How does a small protein grip a surface where charged and oily side chains lie side by side? This site, on a pyridoxamine 5'-phosphate oxidase family protein from Bacillota, mixes arginines and acidic residues with aromatic rings and leucines. Covering nonpolar groups is generally favorable, but taking a charge out of water is costly unless it finds a partner.

The target sequence is: METEFEKQQALFWQQVGEHGCMVLSTSLHDEVTSRMMSFLLLEGELWFQTDRRFQKYRQLRENPRVSLCRDNMTIQGLCREVGRPSDNPAFCEKYRQFFSRSYRLYTGLEEERLFAITPVKAQKWMYDEDGQPYVETLDFRQRVYEKEAYPCQKSSCPSF

The starting minibinder, 67 residues long, is: MKVTVDKQDAEIMIENIKKSDPELYKKGEEAVKKGEVPSNESVLYVYNILKGLEESPDPVVFYIHEP

In silico complex, binder last:
Amino acid sequence: METEFEKQQALFWQQVGEHGCMVLSTSLHDEVTSRMMSFLLLEGELWFQTDRRFQKYRQLRENPRVSLCRDNMTIQGLCREVGRPSDNPAFCEKYRQFFSRSYRLYTGLEEERLFAITPVKAQKWMYDEDGQPYVETLDFRQRVYEKEAYPCQKSSCPSF
Amino acid sequence: MKVTVDKQDAEIMIENIKKSDPELYKKGEEAVKKGEVPSNESVLYVYNILKGLEESPDPVVFYIHEP
């Protein structure tokens, strides 16, 4: 029988989707930068490619900690360089299918590098039927799912 | 989708397009010179980056269509 973590992880990945765009935040020495990135969800990790001359590559070389954000979802993760995307057939097959223009223009270039993000913690900020805020958290290292209500006045509740 | 990048990154994108598909780059460049918005999605992608570089000193802003 599926654990509660496994059920909620599957629902979270359903909302993230097999492919899509998310804001990727990277940092080094207190400098934080963010940009939209195209991701593939492959075997529980989020994969992307980028040119090694971009600032995000230089940051990731020294600091693997990243954050991803889309809508009401956040993912904290550890990002590792895998190699060249052209050397990874499973990545290429899906990337060609879902991001065909980027595949044609960039995937084969010498400067392009492939990264995978292992999730550490994911969260969704939610409102219940009474309008009260709560957070669902997936801790991937401990494999724990938690649902926590936030005490707040309606005028001070977080919004998206 | 609106994209904001620094000028160096946008220039690298154009360099990469010139390398991988010089004919596509040329079509985008010609569209910019004519002042005509292309109907082909790939040509429009190049056109938008070039217009962003022309119109935005730093950062560069342009629009792309998602797949």

All structures and binding effects described here are computed estimates that no experiment has checked. Each variant edits the binder and is compared with the parent sequence, meaning the best design up to that point.

What does I to M at position 12 do? By the model, this variant is much less likely to bind, and the edit is dropped. I12, in the binder's first helix, rests against the target's R53 and F54, whereas the methionine version has no reliable predicted placement. A compact, branched side chain may fit here better than a long, flexible one.

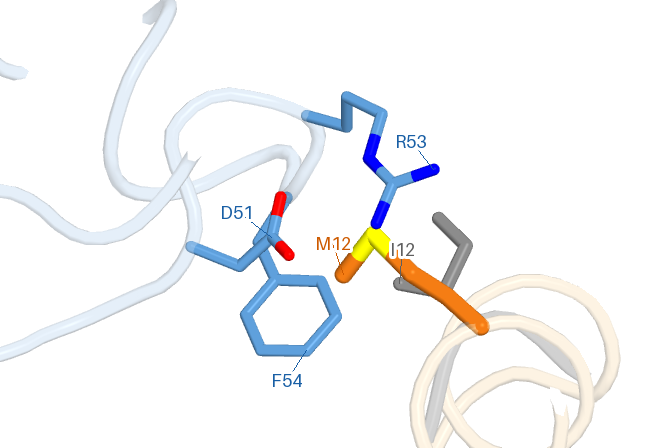
I to M at position 12 is overlaid on the parent's pose near target D51, R53 and F54, with the old side chain gray, the new one orange and target residues blue. In every panel, a dashed line is a polar contact in that particular model; the text goes by what most predictions agree on, which may be fewer bonds.

How does S to D at position 42 fare? Binding becomes much more likely in the model, and this variant becomes the parent sequence. Serine, in the third helix, hydrogen bonds to the target's R104. Aspartate forms salt bridges with both R101 and R104 of the target, suggesting that a negative charge suits this pair of arginines far better than a neutral hydroxyl.

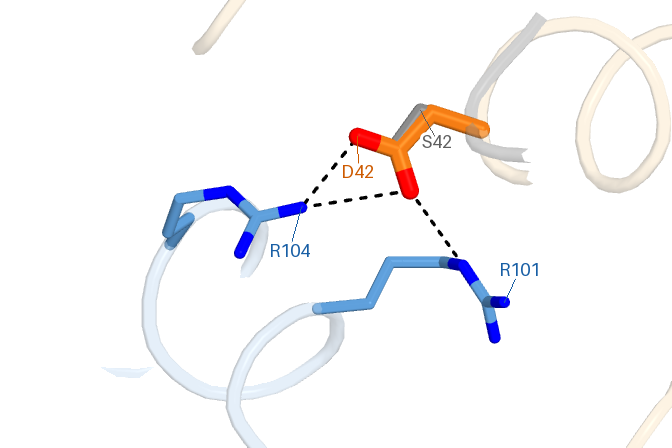
S to D at position 42 is shown with target R101 and R104.

What follows from D to P at position 6? The variant is more likely to bind, by the model, so the edit is carried forward. Aspartate in this binder loop only grazes the target's Q55, while proline settles against it. The ring may help both by adding contact and by restricting the loop's motion.

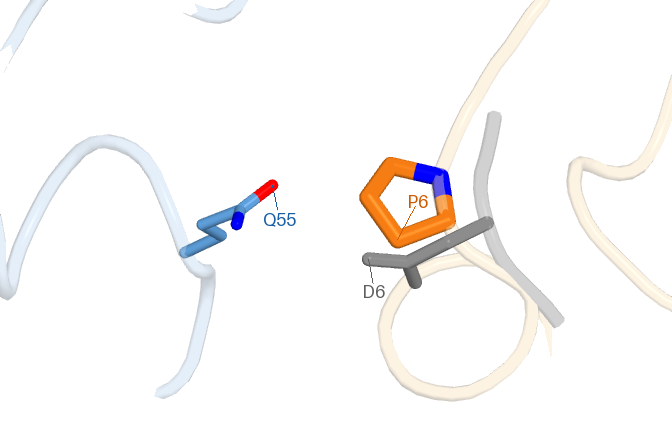
D to P at position 6 appears beside target Q55.

What about Q to E at position 8 together with K to M at position 19? The model makes this pair much less likely to bind, and neither edit is kept. In the parent's first helix, Q8 lightly touches target R58 and K19 lightly touches target L109. The variant cannot be placed with confidence. Both edits make the binder more negative, but such faint contacts do not explain the result.

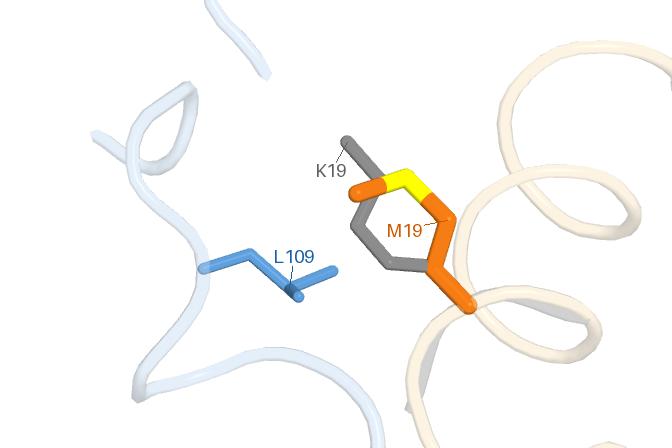
K to M at position 19 is overlaid on the parent's pose near target L109.

Does P to L at position 67 make a difference? The modeled likelihood of binding is about the same, so proline stays. At the binder's C-terminus, proline brushes the target's F98 and F99, while leucine brushes its M36, S38 and F99. Binder I12 also loses contact with target D51. One loose arrangement seems to replace another.

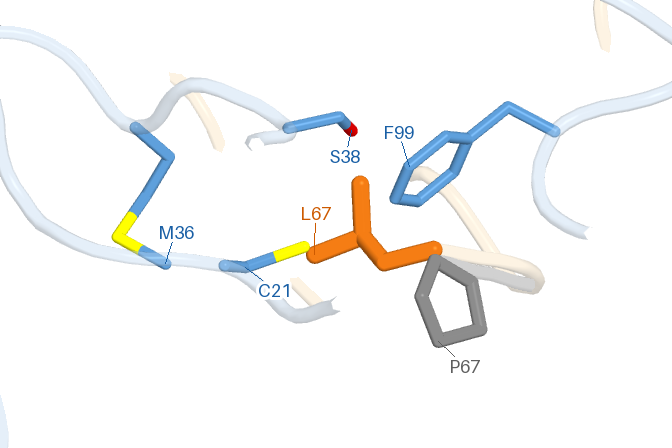
P to L at position 67 is shown among target C21, M36, S38 and F99.

What happens with K to F at position 2 plus H to D at position 65? This variant is predicted to be more likely to bind, and both edits enter the parent sequence. Position 2, in the first strand, has no lasting target contact before or after. Neither does the parent's loop residue H65, but aspartate there forms a salt bridge with target R101. Elsewhere, binder P67 gains contact with target C21, and binder I12 loses target D51. The salt bridge is a plausible contributor, though neither edit is tested alone.

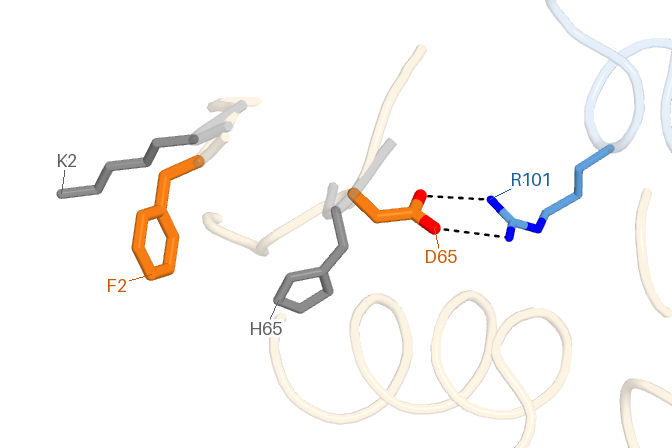
H to D at position 65 and K to F at position 2 are shown with target R101.

How does P to L at position 67 behave in this new background? By the model, binding is about as likely as before, and proline is retained. Proline now lies against the target's C21, S38 and F99. Leucine contacts target C21, M36, M37 and S38 and makes a backbone hydrogen bond with target S102. New contacts evidently need not bring a net gain.

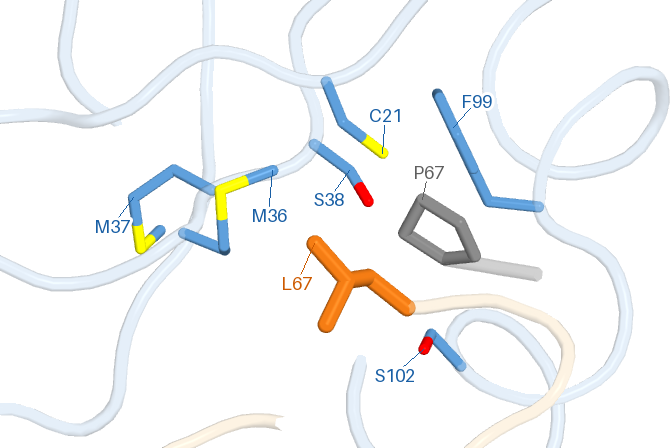
P to L at position 67 appears with target C21, M36, M37, S38, F99 and S102.

What is the effect of Y to E at position 45? The variant is much less likely to bind, by the model, and is set aside. Tyrosine, in the third helix, lies against the target's R101, L105 and Y106 and hydrogen bonds to that Y106. Glutamate offers only a salt bridge to target R101, while binder D65 loses its own bridge to that arginine. Binder D21 gains a bridge to target R104 and binder D42 gains packing against target R101, but these apparently cannot make up for the losses.

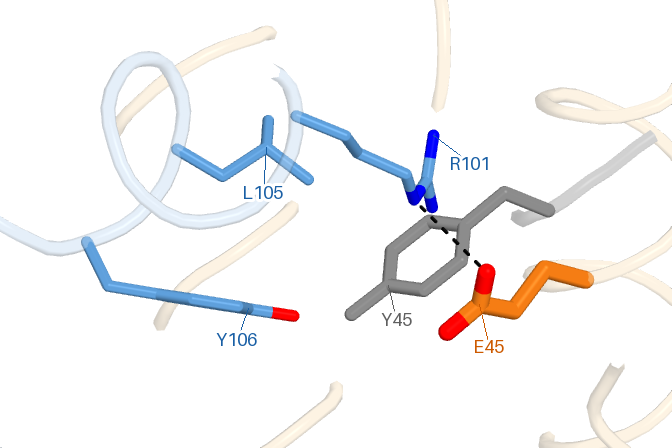
Y to E at position 45 is shown with target R101, L105 and Y106.

And Y to Q at position 45? Binding is less likely in the model, so tyrosine remains. Glutamine hydrogen bonds to target R101 and Y106 and leans on the arginine, but lacks tyrosine's packing against target L105 and Y106. Binder D42 and E66 also gain packing against target R101, and E66 bonds to the backbone of target S102. Both replacements suggest that polar contacts cannot stand in for the ring's broad surface.

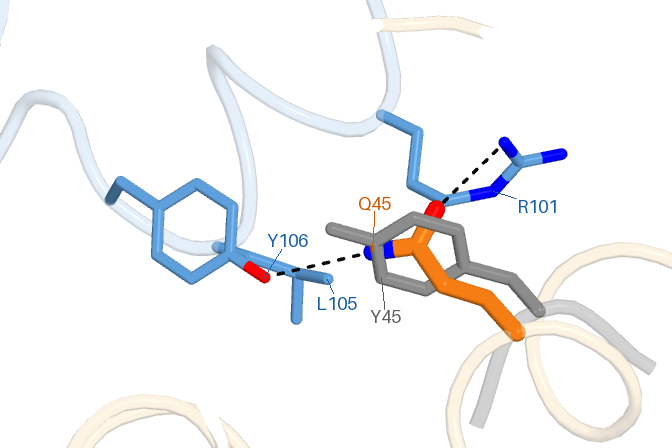
Y to Q at position 45 appears beside target R101, L105 and Y106.

What comes of I to L at position 17 with E to L at position 66? The model finds the variant less likely to bind, and the parent sequence stands. In the first helix, I17 contacts target Y106, and leucine reaches target L105 as well. Loop position 66 trades glancing contacts with target F98 and R101 for one with target C21, which binder P67 no longer touches. Either edit could be responsible.

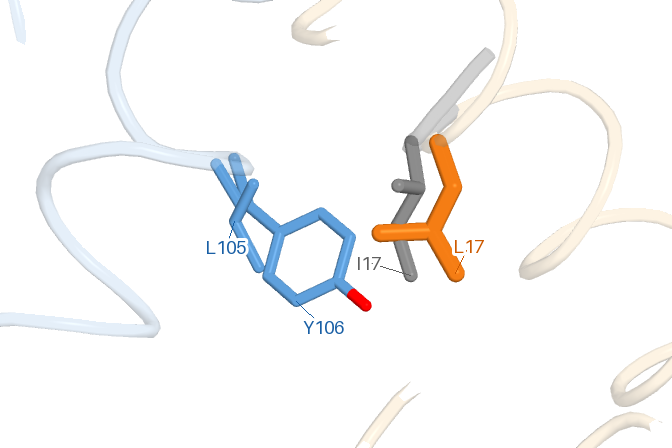
I to L at position 17 is shown with target L105 and Y106.

How do D to L at position 9 and E to H at position 15 fare together? They leave the binder much less likely to bind, by the model, and both are discarded. In the first helix, D9 rests on target F54 and hydrogen bonds to the backbone of target Q55, while E15 forms a salt bridge with target R53. No dependable complex is predicted for the variant. Losing these polar contacts is a likely cause, but the edits' shares cannot be separated.

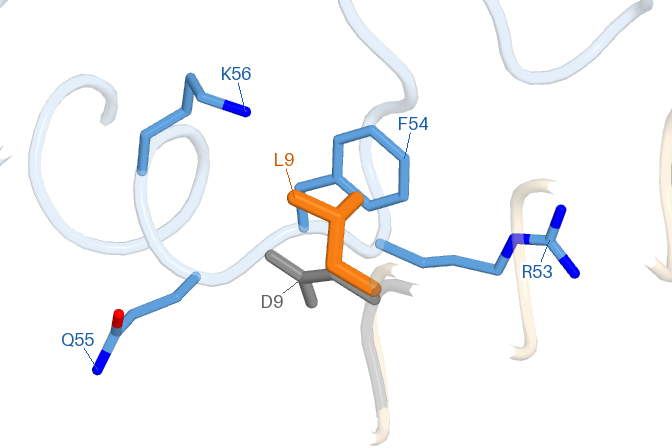
D to L at position 9 is overlaid on the parent's pose near target R53, F54, Q55 and K56.

What does I to Y at position 17 bring? Predicted binding becomes much less likely, so isoleucine stays. The side chain shifts its contact from target Y106 to target L105. Binder Y45 loses its packing against target Y106 and binder K19 loses target L109, although binder I12 regains target D51. The bulky ring probably disturbs the fit of its neighbors.

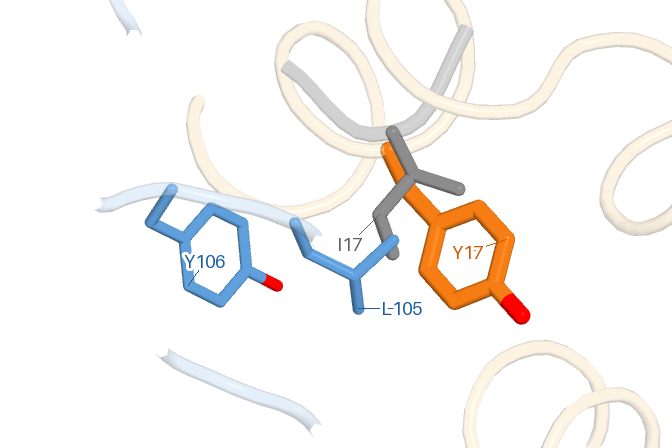
I to Y at position 17 appears with target L105 and Y106.

How does K to N at position 19 turn out? By the model, the variant is much less likely to bind, and it is not kept. In this parent sequence, lysine lies along target L109 and forms a salt bridge with target E111, despite the nearby positive charge of target R53. With asparagine, the binder's placement is uncertain. A short, neutral side chain presumably cannot supply the same reach or charge pairing.

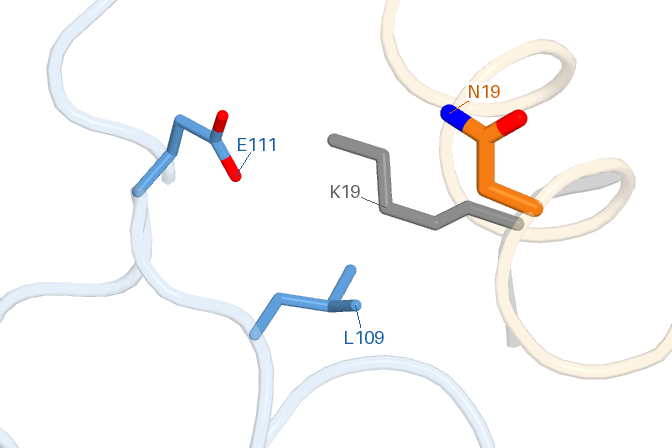
K to N at position 19 is overlaid on the parent's pose near target L109 and E111.

What results from S to N at position 20 plus Y to L at position 63? Binding is much less likely in the model, and neither edit goes forward. S20, in the first helix, touches target L105 and hydrogen bonds to its backbone. Asparagine bonds to the backbones of target R104 and L105 and contacts target L109, which binder K19 loses. Position 63, in the second strand, makes no persistent target contact either way. Crowding at position 20 is one possible cause, and a change in the binder's own packing is another.

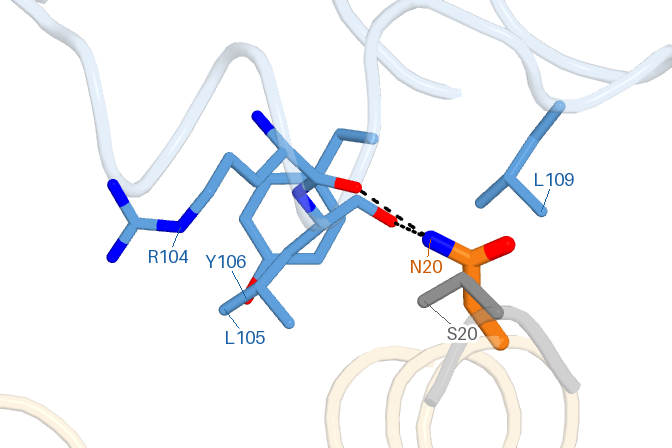
S to N at position 20 is shown with target R104, L105, Y106 and L109.

What about S to D at position 20 alone? This variant is much less likely to bind, by the model, so serine is retained. No trustworthy bound arrangement emerges. Serine's small hydroxyl sits against the backbone of target L105, where aspartate would be larger, costly to bury and normally unable to donate a side-chain hydrogen bond. Any of these could explain the loss.

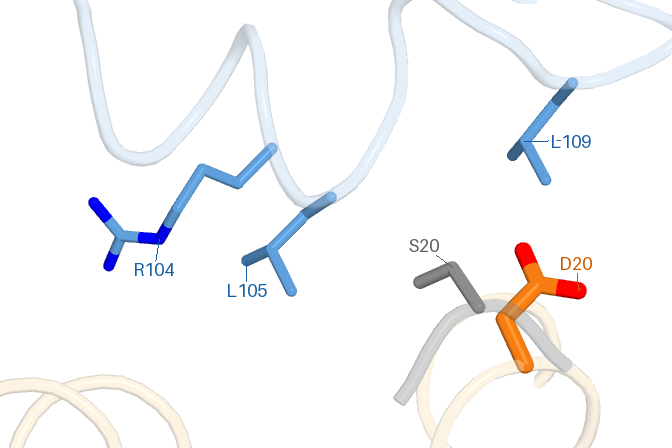
S to D at position 20 is overlaid on the parent's pose near target R104, L105 and L109.

What does N to S at position 16 change? The modeled chance of binding is essentially unchanged, and asparagine stays. From the first helix, it hydrogen bonds to the target's D51 and R53 and touches its Y106 and L109. Serine keeps the bond to target R53 and the contact with target Y106. Binder K19 also no longer sits close to target R53, and reduced repulsion may offset the lost contacts.

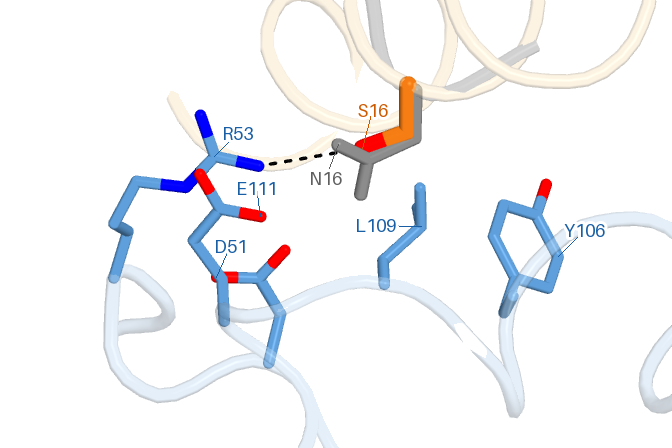
N to S at position 16 appears among target D51, R53, Y106, L109 and E111.

How does S to N at position 20 combine with D to G at position 42? The model makes binding much less likely, leaving the parent sequence unchanged. The parent's S20 bonds to the backbone of target L105 and its D42 bridges target R101 and R104, but the variant finds no convincing position on the target. Glycine removes that charge and asparagine may crowd its site, so both could contribute.

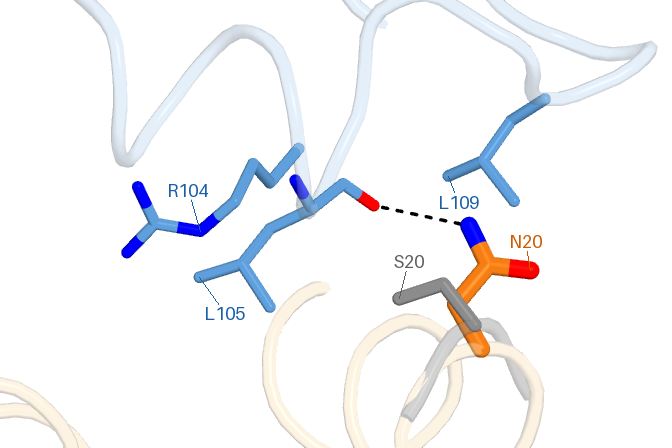
S to N at position 20 is overlaid on the parent's pose near target R104, L105 and L109.

The best design overall carries K to F at position 2, D to P at position 6, S to D at position 42 and H to D at position 65. By the model, it is much more likely to bind than the starting design, and its interface is predicted with confidence.

Its sequence is: MFVTVPKQDAEIMIENIKKSDPELYKKGEEAVKKGEVPSNEDVLYVYNILKGLEESPDPVVFYIDEP

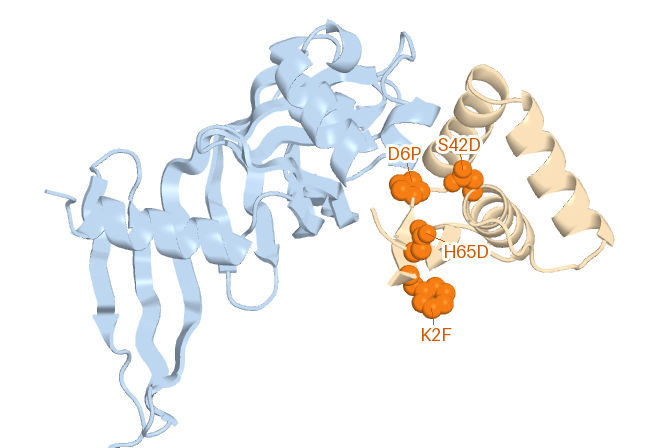
The whole final complex shows the target in pale blue and the binder in pale orange, with side chains that differ from the start as orange spheres.

The predictions favor a binder that meets the target's R101 and R104 with acidic side chains. Binder D42 has the clearest support, and E41 and D65 join it in pairing with target R101. Beside these charges, the target's L105 and Y106 are best served by tyrosine at binder position 45, compact isoleucine at 17 and small, hydrogen-bonding serine at 20.

Along the rest of the first helix, the predictions favor isoleucine at 12 against target R53 and F54, and lysine at 19 reaching target L109 and E111. The acids at binder positions 9 and 15 look worth keeping, though they are only tested together. Proline is preferred at loop position 6, while position 16 accepts asparagine or serine and position 67 accepts proline or leucine.

The predictions argue against trading the ring at 45 for glutamate or glutamine, enlarging the side chains at 17 or 20, placing methionine at 12, or giving up the long, positive side chain at 19. At this site, an added hydrogen bond or salt bridge is not expected to help if it costs close nonpolar packing.